Fitting an antibody to a charged and aromatic surface

A surface that mixes charged side chains with aromatic rings poses an awkward problem. A binder has to cover the greasy parts while supplying partners for the polar groups it takes away from water. The site here, a short helix and several loops and strands on a bacterial DUF192 domain-containing protein, was such a surface, and the binder was an antibody Fv. All structures and binding effects below, however plausible, were computed and never measured.

The target sequence: MVLEPEGAPPVEVRVEVADTPAARQRGLMFRRHMPRDAGMLFIFPRAEPRSFWMRNTFLALDILFIGADRRVVGVVEHASPLTDDSRAVEADSQYVLEVHAGFARTHSLSTGTPVRFTGLPEE

The starting heavy and light chains: VH: EVQLVESGGGLVQPGGSLRLSCAASGFTFRNYDMTWVRQAPGKGLEWIGYIKLGSSRAYYASWAKSRSTISRDTSKNTVYLQMGSLRAEDMAVYYCARLVGYNSGRADAWGQGTTVTVSS VL: AIRMTQSPSSFSASTGDRVTITCQASESIEKALSWYQQKPGKAPKLLIYYADLLESGVPSRFSGSGSGTDFTLTISSLQPEDFATYYCAQFNDDYDVQFVFGGGTKVEIK

Predicted complex (target, then binder):
Amino acid sequence: MVLEPEGAPPVEVRVEVADTPAARQRGLMFRRHMPRDAGMLFIFPRAEPRSFWMRNTFLALDILFIGADRRVVGVVEHASPLTDDSRAVEADSQYVLEVHAGFARTHSLSTGTPVRFTGLPEE
Amino acid sequence: EVQLVESGGGLVQPGGSLRLSCAASGFTFRNYDMTWVRQAPGKGLEWIGYIKLGSSRAYYASWAKSRSTISRDTSKNTVYLQMGSLRAEDMAVYYCARLVGYNSGRADAWGQGTTVTVSS
Amino acid sequence: AIRMTQSPSSFSASTGDRVTITCQASESIEKALSWYQQKPGKAPKLLIYYADLLESGVPSRFSGSGSGTDFTLTISSLQPEDFATYYCAQFNDDYDVQFVFGGGTKVEIK
């Protein structure tokens, strides 16, 4: 997938897709290693407010919430490993991108950033 | 300490209605989806519905859709269940619970329940 | 809606016994299955999520296994506090939202 921040170069991310209830529940739990240009894309059947937690998640993450219009609607930076507190983004999201912590700042990713999905079966 | 406390149970007549409350404490209430589950005497657990965090969007079991409303008041840390057209089979203990994770379906904290008795 | 069938519906066991409870889903739910314990007059308590992950504070004598349609809860050495009713459950938030419990399995003192 590709993110296109205003005034910065486009960013390509190689994603694993979580598009079933079970795959979304698992997420990145127990992962100790992930390439710097990789992430997980969570796909939901509808745009809704969403919460997350970092239980059993060893990687520190940036989490980008993406609306049905394929624009970033929220960013949580530096989600701490192994925390059970639920945190929420109340703006409606249909997609969630989890990447390494610091990724959003490094690439100037913020609310409103357009997103393109490449190689997905959605046309 | 996470606590959920249900209230509003009691004796109701057939055809009547109920309004149950679930008061939450010890966590950031607005960040959690909340669910209602009931249990008739000597029977198993039966899902009623749940309400999305920070909103009024709710989803219901097919049997409950036509006569149930789940709502929340974030300023009072409270979730509500209203149910009309009560019948004898609605006699149950009603539990609220919180849901965690991305659409997880995992209820990690439960209230003690409130009992609704439907007289015949 | 996906049906959840538990077996047995009840049985008697002694302290120290190895106990096995099964749960079957009518369609594949992958590993999206949870197990709950309920004692008489008490609320349910989450034991296991994602088929085989222990909830915090749950004793290690509890374990879960399975994927797809067939799931098992095991208690390796039954303790006095484990005499209870056990429920499996699944939650589906795709296009047909549902939260479905199994019928329960009651573990009684022999």

Numbering runs sequentially along each chain. Residues marked heavy or light belong to the antibody, and all others to the target.

The first round put leucine in place of heavy Arg30 and serine in place of heavy Tyr32, both in CDR-H1, and aspartate in place of light Tyr50 in CDR-L2. With these, the binder was predicted to bind less tightly. Heavy Arg30's salt bridge to Glu90 vanished, as did heavy Tyr32's hold on Ser86. Light Tyr50 had lain against Ala22, Gln25 and Arg26 on the target's helix, whereas aspartate reached only Gln25. Any of these losses could have mattered, and the starting design remained the current lead.

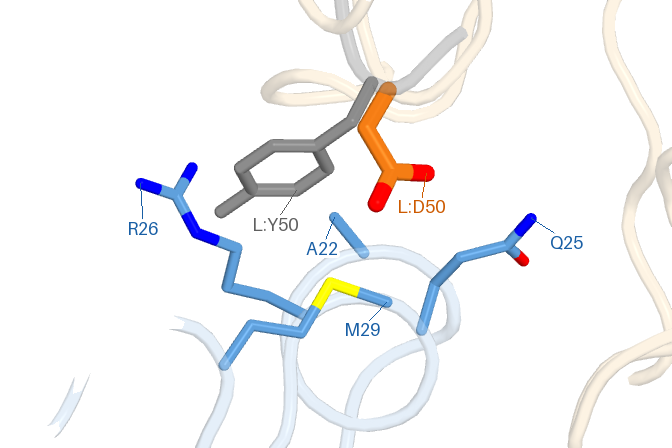
Aspartate in place of light Tyr50 near Ala22, Gln25 and Arg26, with the old side chain gray, the new one orange and the target's residues blue. Dashes in these pictures mark polar contacts in a single prediction; the text counts only contacts that most of the models share.

Next came valine in place of heavy Ser104 in CDR-H3. Its predicted affinity, set against the current lead, came out even. A backbone hydrogen bond to Gln25 disappeared and valine found no lasting contact, so that bond seemed dispensable. The mutation was not kept.

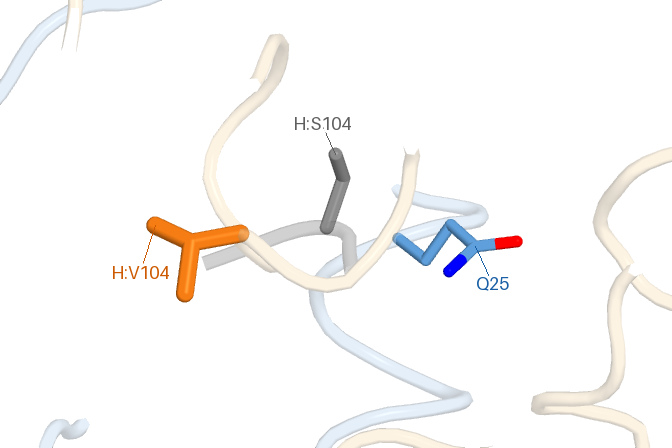
Valine in place of heavy Ser104, beside the target's Gln25.

Histidine in place of heavy Asn31, in CDR-H1, looked like a wash in the model. Asparagine had packed along Ser86, Arg87 and Ala88. Histidine kept its own backbone's hydrogen bond to Ser86 and the contact with Ala88, which was apparently enough. The current lead stood.

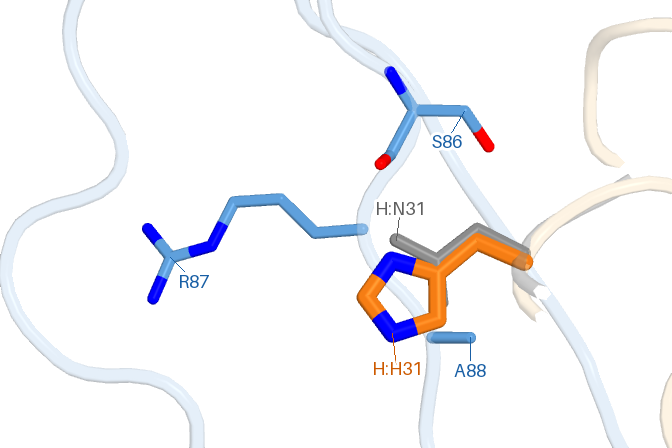
Histidine in place of heavy Asn31, with the target's Ser86, Arg87 and Ala88.

Carrying histidine in place of heavy Tyr59, in CDR-H2, the antibody was predicted to be a stronger binder, and it became the current lead. Tyrosine had packed against and hydrogen-bonded to both Arg46 and Glu48. Histidine retained only the packing on Arg46 and the bond to Glu48, so the contacts did not explain the gain.

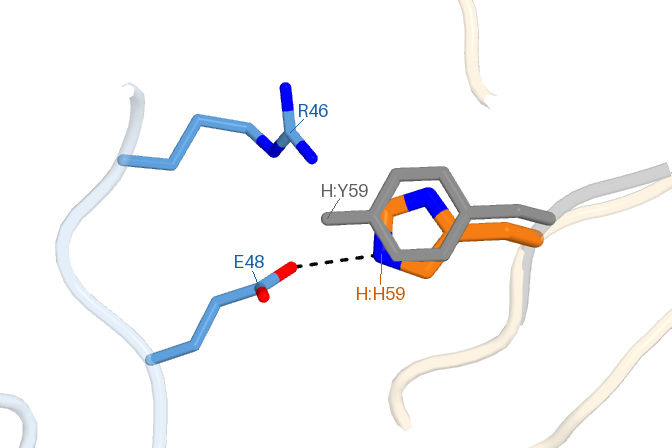
Histidine in place of heavy Tyr59, with the target's Arg46 and Glu48.

The following round combined tyrosine in place of heavy Leu53 (CDR-H2), leucine in place of heavy Val100 (CDR-H3) and aspartate in place of light Ser56 (CDR-L2). The modelled result was a far looser partner for the target. Tyrosine kept leucine's contacts around Pro49 and added hydrogen bonds to the backbone of Arg50 and Val89, while heavy Leu100 still rested on Trp53. Light Ser56 had only grazed Arg55, but its replacement sat near the like-charged Asp84. Repulsion was a plausible culprit, though it was not tested alone. All three were dropped.

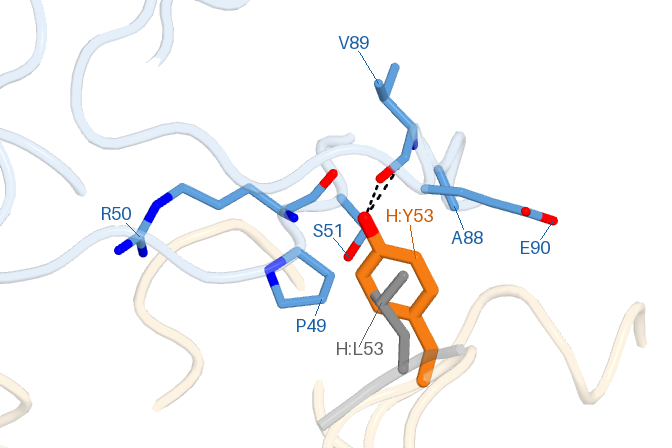
Tyrosine in place of heavy Leu53, with the target's Pro49, Arg50, Ser51, Ala88 and Val89.

With lysine in place of heavy Tyr102, in CDR-H3, the binder appeared to bind more tightly in the prediction. Tyrosine had nestled among Phe42, Phe44, Ser51 and Phe52 and hydrogen-bonded to Glu98. Lysine packed against Phe42, Phe52 and Trp53 and formed a salt bridge with Glu98. It probably suited this pocket because its hydrocarbon stem could lie along the rings while its tip paired with the acid. This became the current lead.

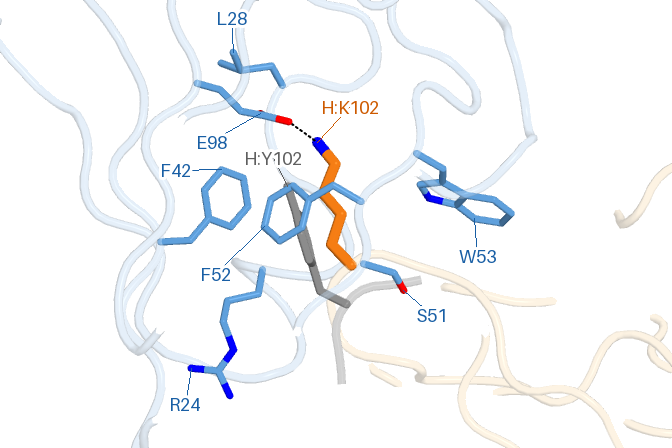
Lysine in place of heavy Tyr102, with the target's Phe42, Phe52, Trp53 and Glu98.

Then came phenylalanine in place of heavy Tyr32, leucine in place of heavy Lys52 (CDR-H2) and phenylalanine in place of light Tyr95 (CDR-L3). This variant's computed affinity fell behind, and it was discarded. Both heavy mutations preserved packing but gave up hydrogen bonds to the target's backbone, at Ser86 for position 32 and Pro49 for position 52. Those bonds may have outweighed any relief from removing lysine's charge near Arg50. Either ring at light 95 merely brushed Arg46.

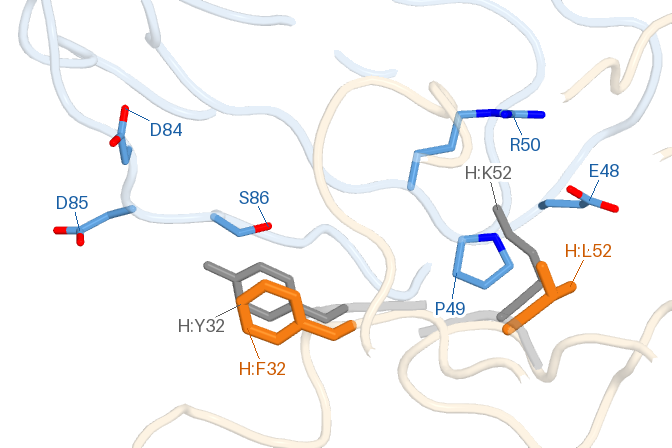
Leucine in place of heavy Lys52 and phenylalanine in place of heavy Tyr32, with the target's Glu48, Pro49, Arg50 and Ser86.

Isoleucine in place of light Asp94, in CDR-L3, made no real predicted difference and was not adopted. It still packed on Pro21 but lost the salt bridge to Arg24. Perhaps that ion pair had only repaid the cost of drawing its charges out of water.

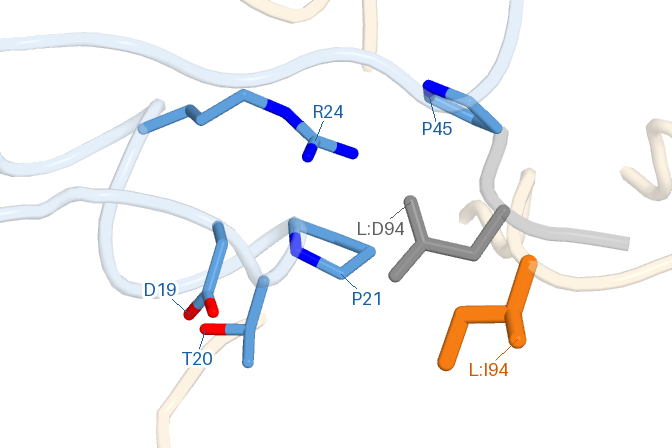
Isoleucine in place of light Asp94, with the target's Pro21, Arg24 and Pro45.

Carrying arginine in place of heavy Lys52, tryptophan in place of heavy Lys102 and valine in place of light Asp93 (CDR-L3), the antibody was predicted to be a much weaker binder. Arginine gained a salt bridge to Glu48 but stayed close to Arg50. Tryptophan reached further across the pocket, to Ile63, Phe65 and Val96, yet offered Glu98 only a hydrogen bond. Valine gave up salt bridges to Arg46 and Arg50. The extra packing evidently did not compensate for the combined changes, and the current lead held.

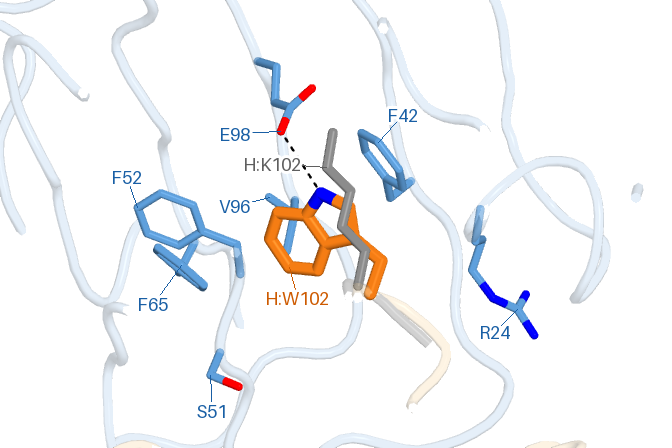
Tryptophan in place of heavy Lys102, with the target's Phe42, Phe52, Phe65, Val96 and Glu98.

Arginine in place of heavy Tyr32, glycine in place of heavy Arg106 (CDR-H3) and threonine in place of light Tyr95 together gave the target a looser partner in the model. Arginine hardly reached Ser86, glycine abandoned the packing on Trp53, and threonine lost a faint contact with Arg46. The set was rejected. Like the earlier rounds that replaced heavy Tyr32, it hinted that the tyrosine mattered without isolating it.

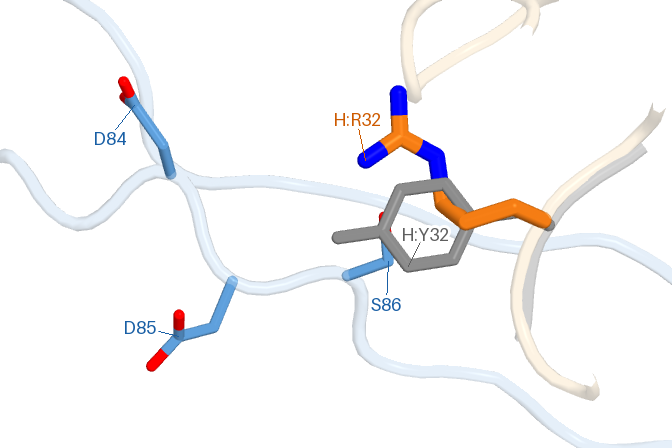
Arginine in place of heavy Tyr32, with the target's Asp84, Asp85 and Ser86.

With valine alone in place of light Tyr95, the binder was expected to bind just as tightly. The passing contact with Arg46 went, suggesting that this side chain had contributed little. The current lead was unchanged.

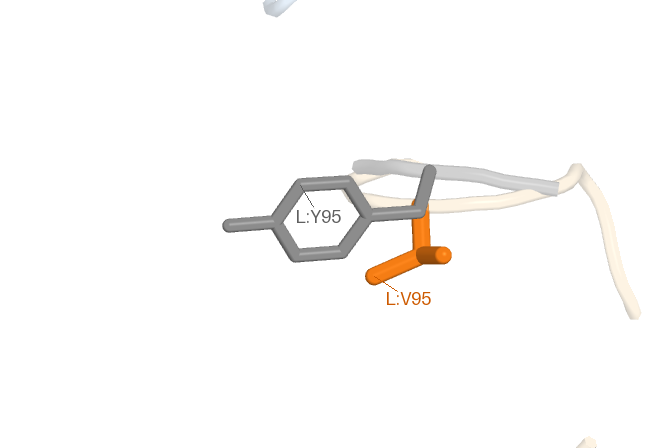
Valine in place of light Tyr95, with no target residue near enough to draw.

Another round put valine in place of heavy Gly101 (CDR-H3), glycine in place of heavy Lys102 and tyrosine in place of light Glu30 (CDR-L1). Predicted affinity came out far behind, and none was retained. Glycine gave up both the aromatic packing and the Glu98 salt bridge, although neighbouring heavy Asn103 picked up contacts with Phe42 and Phe52. Valine, like the glycine before it, scarcely met the target, and light Tyr30 stayed on Ala22 without glutamate's hydrogen bond to Thr20. Losing the lysine was a likely, but unproven, main cause.

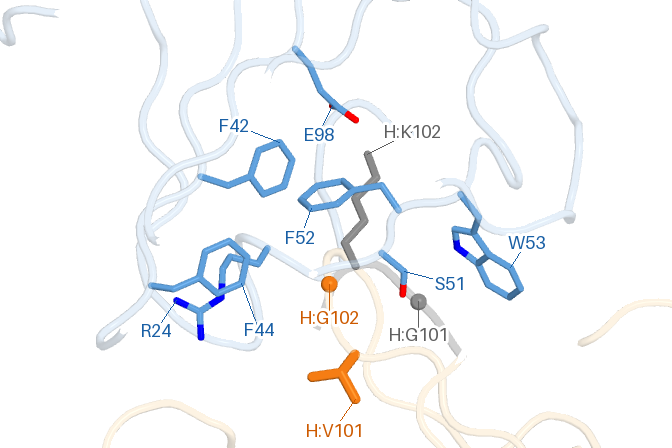
Glycine in place of heavy Lys102 and valine in place of heavy Gly101, with the target's Phe42, Phe52, Trp53 and Glu98.

Threonine in place of light Leu53, in CDR-L2, looked like a step backward in the prediction and was set aside. Leucine had packed against Phe30, while threonine only skimmed it, Arg26 and Asn56. The shorter, more polar side chain presumably covered the ring poorly.

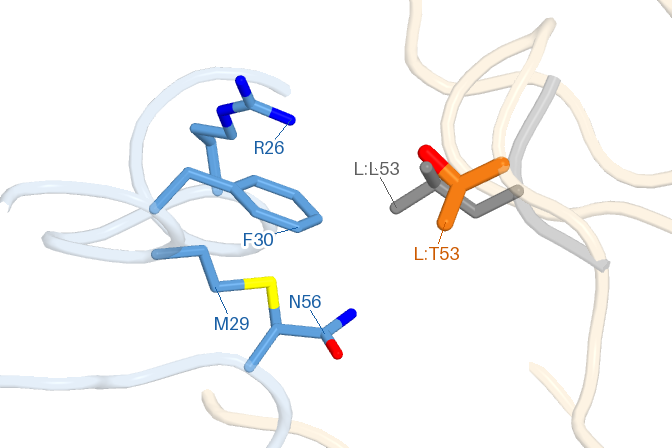
Threonine in place of light Leu53, with the target's Arg26, Phe30 and Asn56.

Carrying tyrosine in place of heavy Arg57 (CDR-H2), tyrosine back in place of heavy His59 and glutamine in place of heavy Arg106, the antibody was predicted to be a stronger binder. Heavy Tyr57 kept arginine's contacts with Ala47 and Glu48, traded the Asp92 salt bridge for a hydrogen bond, and added packing on Pro49 and Asp92. Heavy Tyr59 regained its fuller hold on Arg46 and Glu48. Glutamine largely let go of Trp53, while heavy Gly101 formed a backbone-to-backbone hydrogen bond with that residue. No single mutation could be credited, least of all the tyrosine that histidine had earlier beaten. All three entered the current lead.

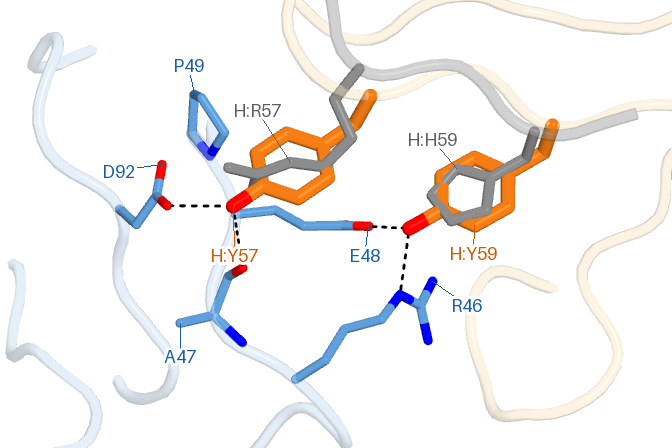
Tyrosines in place of heavy Arg57 and His59, with the target's Arg46, Ala47, Glu48, Pro49 and Asp92.

Engineering in tyrosine in place of heavy Gly101 gave the target a looser modelled partner. The backbone bond to Trp53 was lost, and the ring made only glancing contact with Ser51, Phe52 and Trp53. Glycine, which was kept, probably allowed an approach that larger residues hindered, consistent with the round that included valine here.

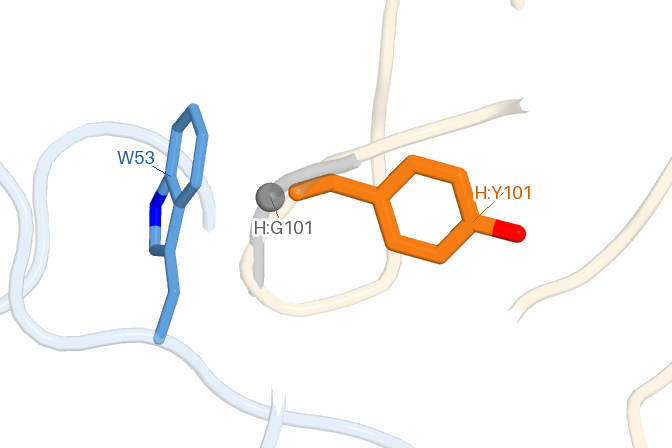
Tyrosine in place of heavy Gly101, beside the target's Trp53.

With leucine in place of heavy Tyr57, tyrosine in place of heavy Gly105 (CDR-H3) and phenylalanine in place of light Tyr49 (framework), predicted binding was about as tight as before. Leucine kept only the packing on Glu48, and phenylalanine stayed on Arg55 but lost hydrogen bonds to it and Asn56. Where glycine had barely reached Gln25, the new tyrosine packed on Pro21, Arg24 and Gln25 and hydrogen-bonded to Arg24. Gains and losses may have cancelled, and the current lead stayed.

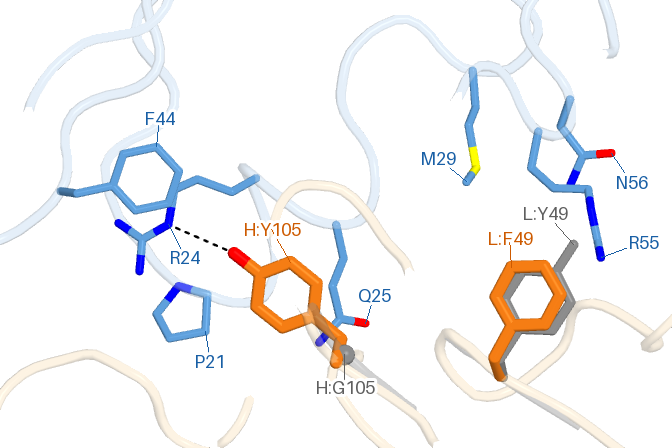
Phenylalanine in place of light Tyr49 and tyrosine in place of heavy Gly105, with the target's Pro21, Arg24, Gln25, Arg55 and Asn56.

The best design overall therefore differed from the start by heavy Tyr57, Lys102 and Gln106. It was predicted to bind far better, with a confidently modelled interface.

Its sequences: VH: EVQLVESGGGLVQPGGSLRLSCAASGFTFRNYDMTWVRQAPGKGLEWIGYIKLGSSYAYYASWAKSRSTISRDTSKNTVYLQMGSLRAEDMAVYYCARLVGKNSGQADAWGQGTTVTVSS VL: AIRMTQSPSSFSASTGDRVTITCQASESIEKALSWYQQKPGKAPKLLIYYADLLESGVPSRFSGSGSGTDFTLTISSLQPEDFATYYCAQFNDDYDVQFVFGGGTKVEIK

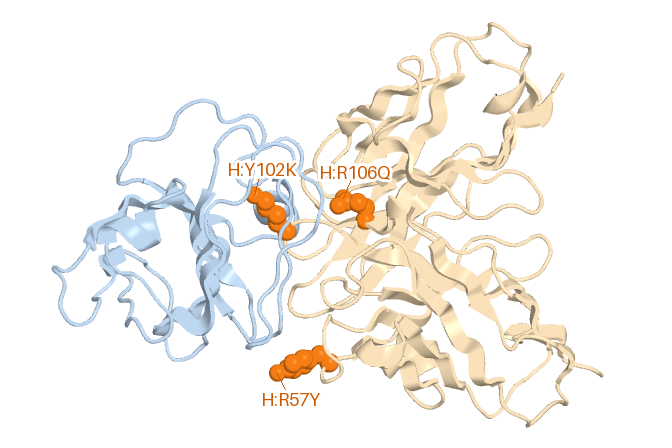
The final complex, with the target pale blue, the binder pale orange and the side chains that differ from the start as orange spheres.

For this target, the predictions favored a slender positive side chain at heavy 102, lying among Phe42, Phe52 and Trp53 and pairing with Glu98. They also favored glycine at heavy 101 and a hydrophobic residue such as leucine at light 53 against Phe30. Less certainly, since these changed only in groups, they favored tyrosines at heavy 32 by Ser86, heavy 57 by Asp92 and light 50 on the helix, along with lysine at heavy 52 and aspartate at light 93. Heavy 59 accommodated either histidine or tyrosine as a partner for Glu48, while heavy 31 and 104 and light 94 and 95 tolerated the single mutations tried.

The predictions argued against bulk at heavy 101, a short polar residue at light 53 and, more tentatively, leaving Glu98 without a countercharge or placing an acid near Asp84. Adding contacts did not by itself improve predicted binding.